# Designing a minibinder for an Mrr domain protein

The target is a type IV restriction endonuclease Mrr domain-containing protein: MVNSRNKGAAFERFIVNKINNYFSSNNIDKRVKRNLDQYQEKGQADIYLDNFAIECKRYKAGSNMPRNNWWTQTLESAGDKYIPILIWKYDRQKIQCIVPAWLVSDVPRSNKITMMCPLTDLCENMDEILQKAHGC

The starting binder has 76 residues: MKKFRLVLLPNDDEELEEILEILKKYYPGMNLDFSKIKEKGYSILYVELKDDGTISVKIKSPDGKTFTVEIEAVKN

Here is the predicted structure of the unmutated complex.
């Protein structure tokens, strides 16, 4: 059984590759990479993209919902400067995301109201999400 | 827009109350009542609104055990 630490690094690379493949397929001149400075500074996100800070969690078992403190960690990593996104995977389950609701709906710009979706739906709506984040 | 499910991820009871006030303003058909759960000393860990209208709530007892319960929104 692979422990969660090995799965975590592989998962971060998978998410980076997924995002970069989306950019390449849509002729978007952007690339992301894993944030390796997280070991040199506290409060760093796993991946930065434009004004987003992305936290990744990979565990073997769970109820397909985030654990208690994951969104709090994501908010802390994003701070005032970045928009928080949480992405996680449990074994044998779809990759899930939490985003602030204001990215995908007409509600107040508060990171306390959130929406959940599979990663595939996030990717399918990436252009609109990026535009809303920039056009604010 | 693809299916995005509303979830509530409060860090504590104070944040839960803030979230519920926002919901009253922008989702007026969703009236959530946790008074029975709170009377027993349980805390709310997360709330998920499923596509079929059921509301899944993860709760924590005073002795630290967690449970998932389903509730229906309170009708006005």
């Amino acid at each position: 059984m692979v422990n969660s630490r090995n799965k975590g690094a592989a998962f971060e690379r998978f998410i980076v590759n997924k995002i970069n493949n989306y950019f390449s397929s849509n002729n978007i001149d952007k690339r992301v990479k894993r944030n390796l400075d997280q070991y040199q500074e506290k409060g760093q996100a796993d991946i930065y993209l434009d004004n987003f800070a992305i936290e990744c969690k990979r565990y073997k078992a769970g109820s397909n919902m985030p654990r208690n403190n994951w969104w709090t960690q994501t908010l802390e990593s994003a701070g005032d400067k970045y928009i928080p996104i949480l992405i996680w995977k449990y074994d044998r389950q779809k990759i899930q995301c939490i985003v602030p609701a204001w990215l995908v709906s007409d509600v107040p710009r508060s990171n306390k109201i959130t929406m959940m979706c599979p990663l595939t739906d996030l990717c399918e709506n990436m252009d609109e999400i990026l535009q809303k984040a920039h056009g604010c | 827009m693809k299916k995005f499910r509303l979830v509530l991820l409060p860090n504590d009871d104070e944040e839960l109350e803030e979230i519920l006030e926002i919901l009253k303003k922008y989702y007026p058909g969703m009236n959530l009542d946790f008074s029975k759960i709170k009377e027993k000393g349980y805390s709310i860990l997360y709330v998920e609104l499923k596509d079929d209208g059921t509301i899944s709530v993860k709760i924590k007892s005073p002795d630290g055990k967690t449970f998932t319960v389903e509730i229906e929104a309170v009708k006005n």

The site centres on a target strand running from I113 to P118, which pairs with the binder's first strand through backbone hydrogen bonds at target T114 and M116. Around it lie hydrophobic target residues, including M65, W71, I98 and V104, and a loop from D106 to K112 that faces the binder's first helix.

Every structure and binding effect here is predicted by computation, not measured. Each candidate modifies the current lead, which at first is the starting binder.

## The paired strand and its flanking loops

The first candidate carries L9->I. Binder L9, in the loop after the first strand, rests against target P66, W71 and I98. The candidate ranks worse. Isoleucine keeps only the I98 contact, which suggests that a side chain branching nearer the backbone cannot span this patch.

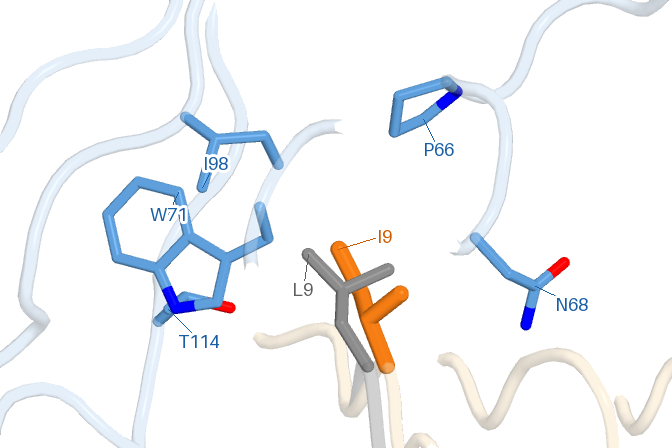
L9->I near target P66, W71 and I98, with the old side chain gray, the new one orange and target residues blue. In every panel, a dashed line is a polar contact in that particular model; the description keeps to bonds found in a majority of the models.

Next comes V7->K. Binder V7 hydrogen-bonds through its backbone to target T114 and packs against T114 and M116. The change underperforms badly in silico, and no reliable binding arrangement emerges. A long, charged side chain probably suits this largely nonpolar spot poorly.

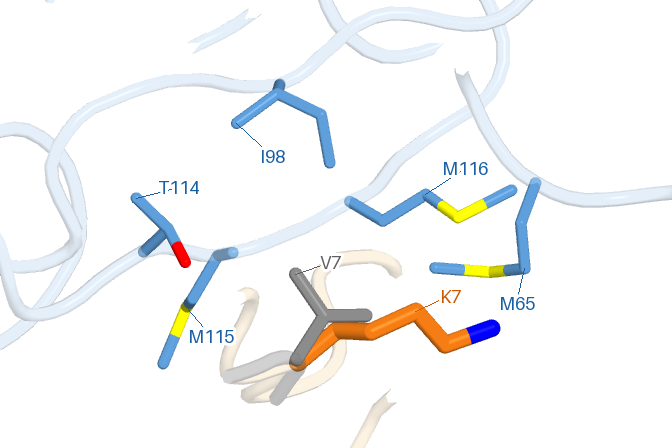
V7->K beside target M65, I98, T114 and M116.

K2->R alters a binder loop residue with no lasting target contact. The candidate ranks about the same, and K2 stays. Arginine finds no steady partner either, so the choice of positive side chain seems unimportant here.

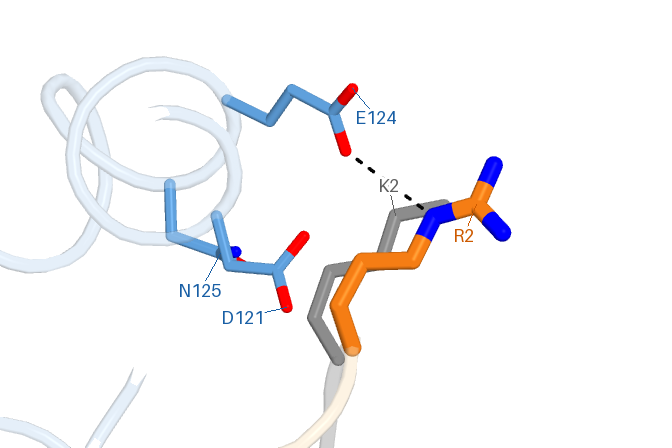
K2->R near target D121, E124 and N125.

M1->Y, K2->I and F4->V arrive together. Binder M1 grazes target N125, K2 is free, and F4 lies against target V104, M115, C117 and N125. The modelled interaction gets weaker. Y1 gains a backbone hydrogen bond to target N125 and I2 reaches V104 and N125, but V4 only brushes S105 and M115. Losing the aromatic ring may outweigh the gains, though no change is isolated.

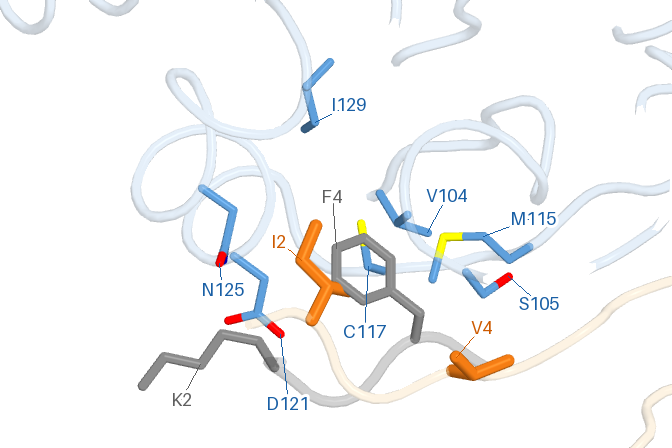
F4->V and K2->I with target V104, M115, C117 and N125.

## The helix side and the adjoining strand

Y27->K replaces a tyrosine just past the binder's first helix, where it touches target V107. The two designs are about level by the score, and Y27 stays. Lysine holds no steady contact, so this interaction appears dispensable.

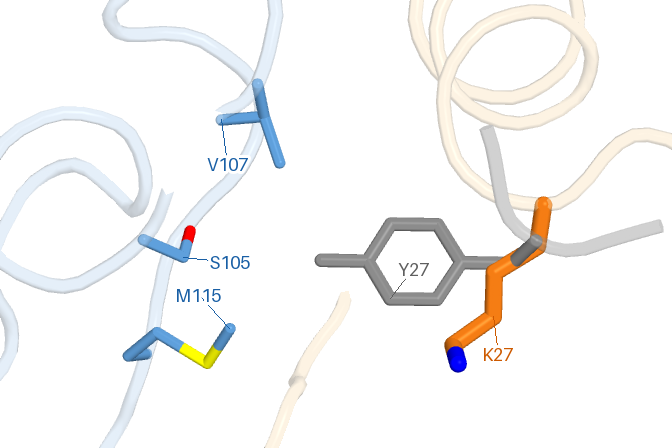
Y27->K near target S105, V107 and M115.

Another candidate combines R5->E, V7->T and E15->P. Binder R5 and V7 pair with target M116 and T114, while E15, in the helix, leans on target K112. It ranks far worse and cannot be placed confidently on the target. Charge reversal, a more polar strand and a helix-disrupting proline are all plausible causes.

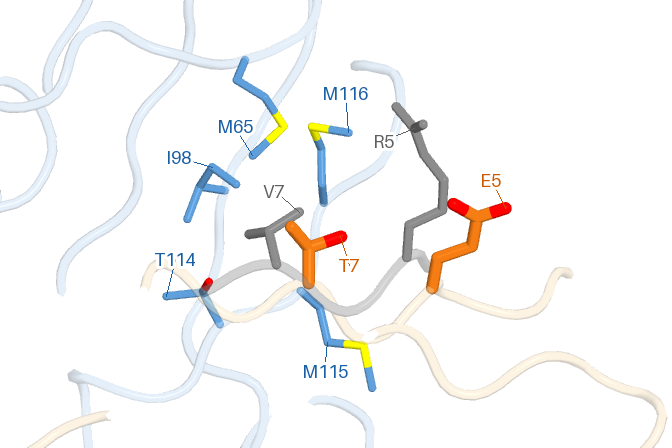
V7->T and R5->E opposite target T114, M115 and M116.

I22->R changes a binder helix residue that sits against target I113. It outperforms the current lead in silico and takes its place. R22 packs against target P108, while binder L8 and L23 now meet I113. The salt bridge to target K112 passes from binder E18 to E15. Arginine's long chain may let the helix settle more favorably along the target loop.

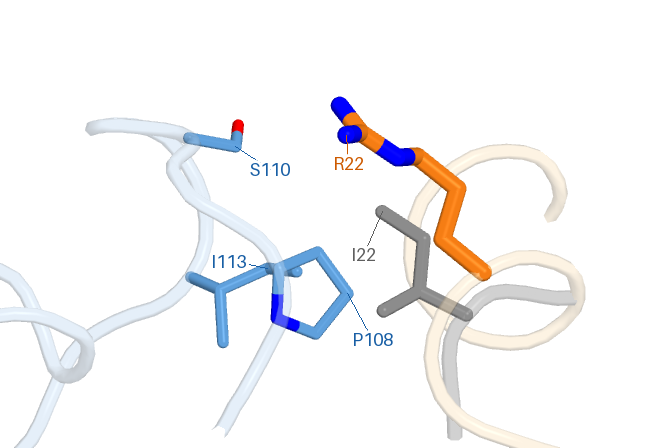
I22->R with target P108, S110 and I113.

## Along the strand edge

R5->A, L9->G and N11->D are tried together. In the current lead, binder R5 both pairs with and packs against target M116, L9 covers target P66, W71 and I98, and N11 hydrogen-bonds to target T72. The candidate is far inferior by the score, with no dependable model of the complex. Trimming two large side chains likely removes packing, and glycine may loosen the loop, but the effects cannot be separated.

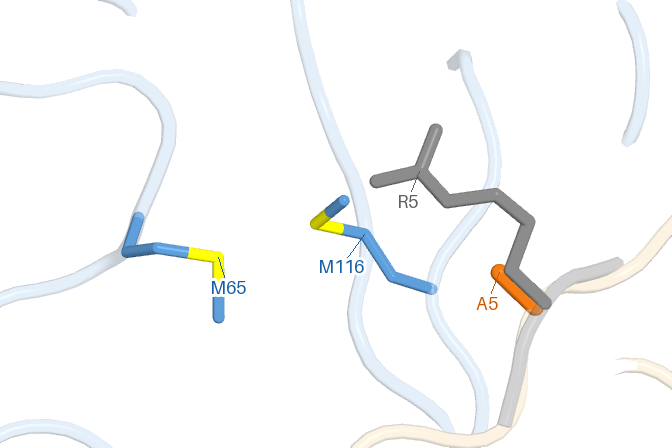
R5->A beside target M65 and M116.

R5->N alone replaces that same arginine lying on target M116. This is expected to be a much weaker binder. N5 keeps the backbone bond, but neither it nor binder V7 packs on M116, binder K3 leaves target D121, and L9 leaves target P66. Binder L9 and N11 gain hydrogen bonds to target K112, which apparently do not repay the lost packing.

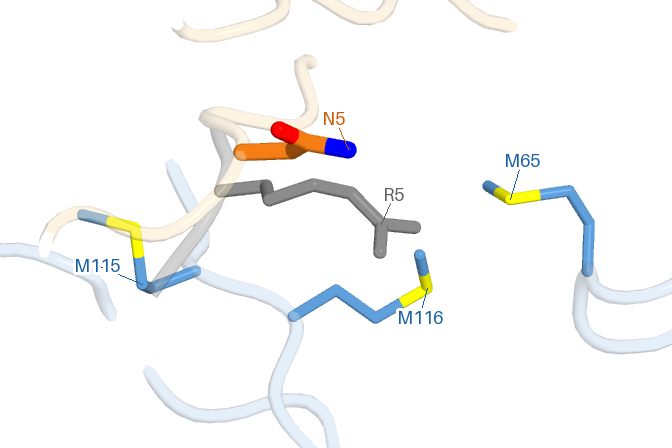
R5->N with target M65, M115 and M116.

L8->Y alters a binder strand residue in contact with target I113. The candidate ranks far worse, and its position on the target is uncertain. Tyrosine may be too bulky or polar for the place where the binder's strand and helix converge on I113.

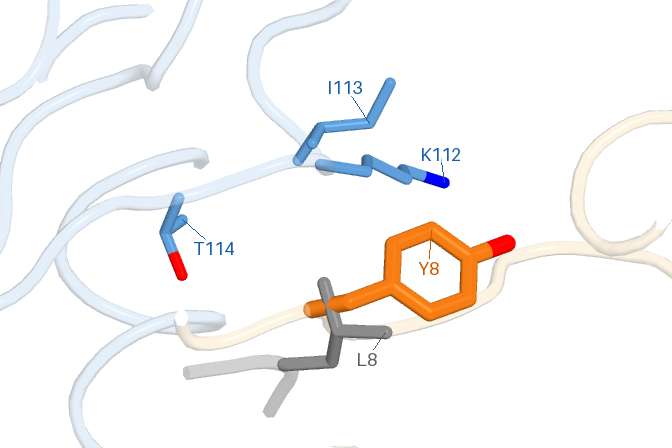
L8->Y near target K112, I113 and T114.

## The N-terminal loop and the binder's strands

K3->G removes a binder side chain that rests on target D121. The modelled interaction gets stronger, and this becomes the current lead. G3 only skims target M116, C117, P118 and D121, while binder F4 gains contact with D121. Glycine's flexibility may help the neighboring ring seat itself.

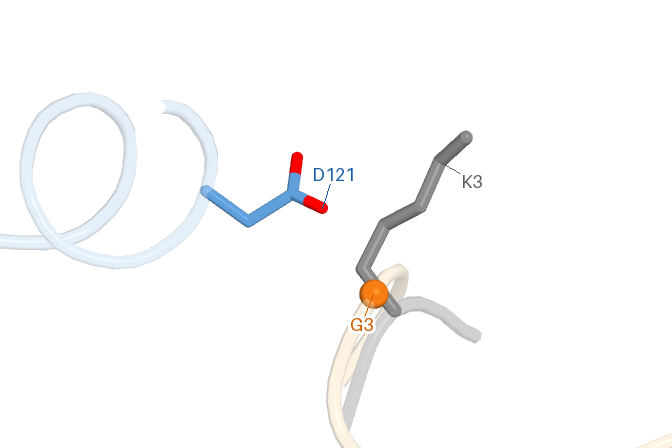
K3->G beside target D121.

R5->N is now tried alongside G3, in a lead where R5 holds target M116 only by its backbone bond. The candidate underperforms in silico. That bond survives, and binder L9 and N11 again bond to target K112, but F4 loses contacts it had with target V99, L122 and N125. Asparagine may shift the strand, helping one end at the other's expense.

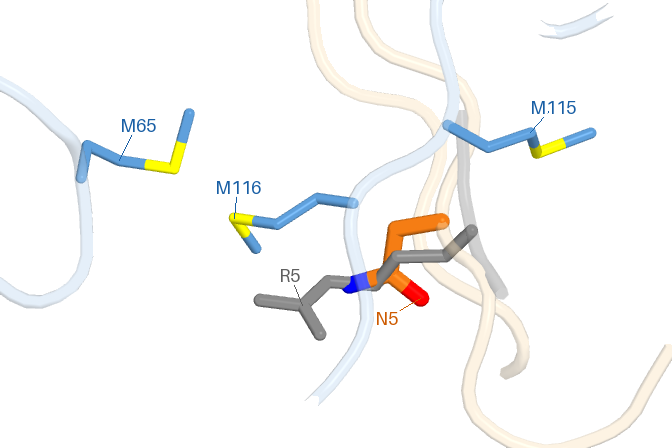
R5->N near target M65, M115 and M116.

I71->V shortens a residue in the binder's fourth strand that has no stable target contact. The ranking is essentially unchanged, and I71 stays. Valine makes no steady contact either, as expected away from the interface.

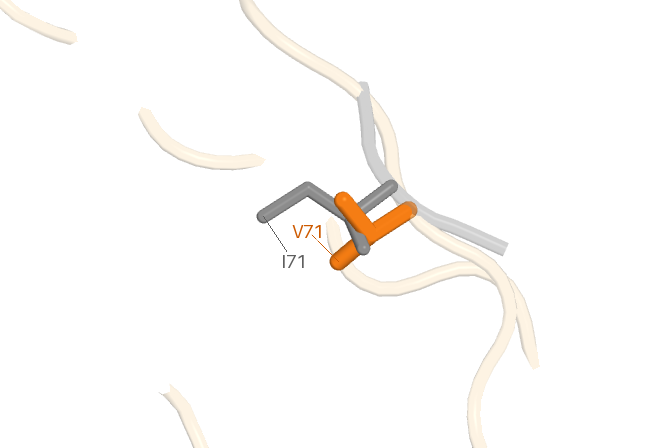
I71->V, with no target residue close enough to show.

R5->I, L6->M and V7->L alter three consecutive strand residues. Binder R5 pairs with target M116, L6 touches M115, and V7 bonds to T114 while packing against I98 and M116. The result is inferior by the score. The backbone pairing persists, I5 packs against target M116 and M6 adds I113, but L7 trades I98 and M116 for M65. Binder F4 also loses target V99 and L122. Shape seems to matter beyond hydrophobicity, though no single change can be blamed.

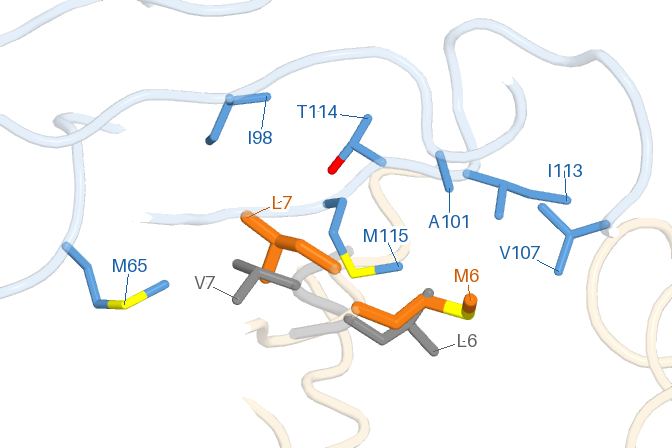
V7->L and L6->M with target M65, I98, I113 and M115.

## The hydrophobic patches around the strand

The next candidate carries R5->N, L9->F and E48->F. Binder R5 pairs with target M116, L9 contacts P66, W71 and I98, and E48, on the second strand, scarcely reaches M65. The candidate ranks better and becomes the current lead with all three changes. F9 packs against target W71, I98 and T114 and forms a backbone bond with K112, which binder N11 also engages. F48 lies on target M65, and N5 keeps the pairing. Since R5->N alone ranks worse, the gain probably comes from one or both rings adding nonpolar contact.

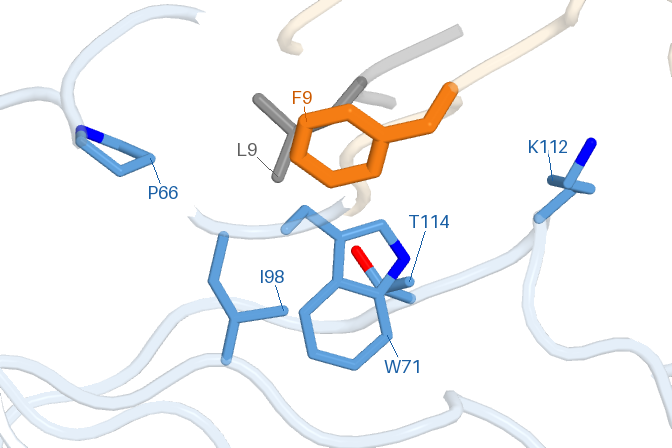
L9->F among target W71, I98, K112 and T114.

F4->T, Y26->R and F48->E replace three binder rings. F4 contacts target V104, M115, C117, D121 and N125, Y26 lies along target D106 to P108, and F48 covers target M65. The modelled interaction gets much weaker. T4 retains only M115, R26 hydrogen-bonds to the D106 backbone, and E48 hardly meets M65. Lost packing is the likely cause, with each site's share unknown.

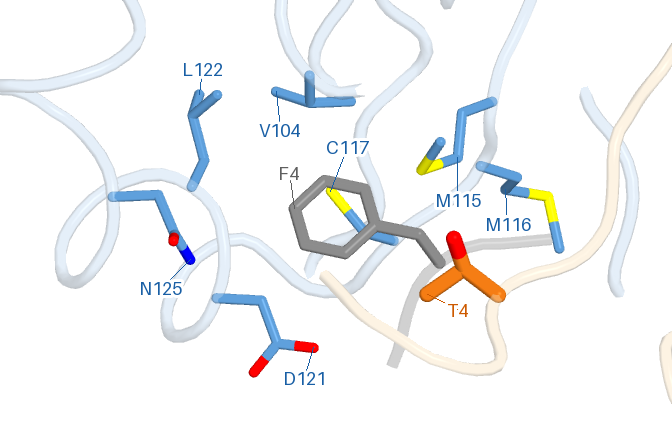
F4->T with target V104, M115, C117, D121 and N125.

## The whole interface

The best design carries K3->G, R5->N, L9->F, I22->R and E48->F. It ranks far better than the start, and its interface is confidently predicted.

Its sequence is: MKGFNLVLFPNDDEELEEILERLKKYYPGMNLDFSKIKEKGYSILYVFLKDDGTISVKIKSPDGKTFTVEIEAVKN

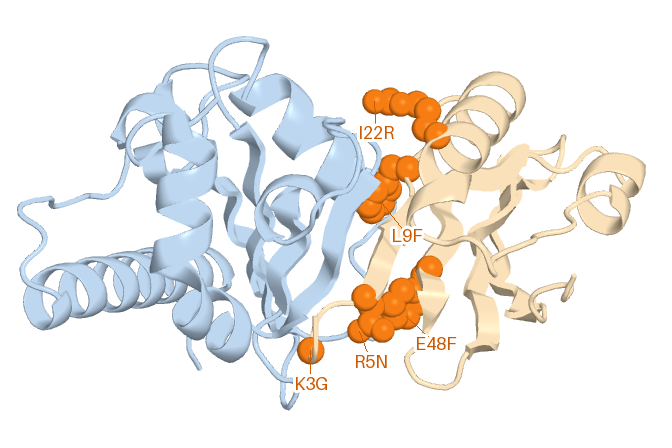
The final complex, with the target pale blue, the binder pale orange and side chains that differ from the start as orange spheres.

The predictions favor a binder strand paired with target T114 and M116, carrying a compact valine at position 7 and leucines at 6 and 8 against target M115 and I113. They favor aromatic residues around it: binder F4 near target V104 and C117, F9 on W71 and I98, Y26 along D106 to P108, and F48 on M65, although the evidence for these rings comes from combined changes. Glycine at binder position 3 and arginine at 22 each help as single changes, while positions 2, 27 and 71 tolerate the substitutions tried.

The predictions argue against lysine at binder position 7, tyrosine at 8, isoleucine at 9, asparagine at 5 without the accompanying rings, and exchanging the interface aromatics at 4, 26 and 48 together for small or charged side chains.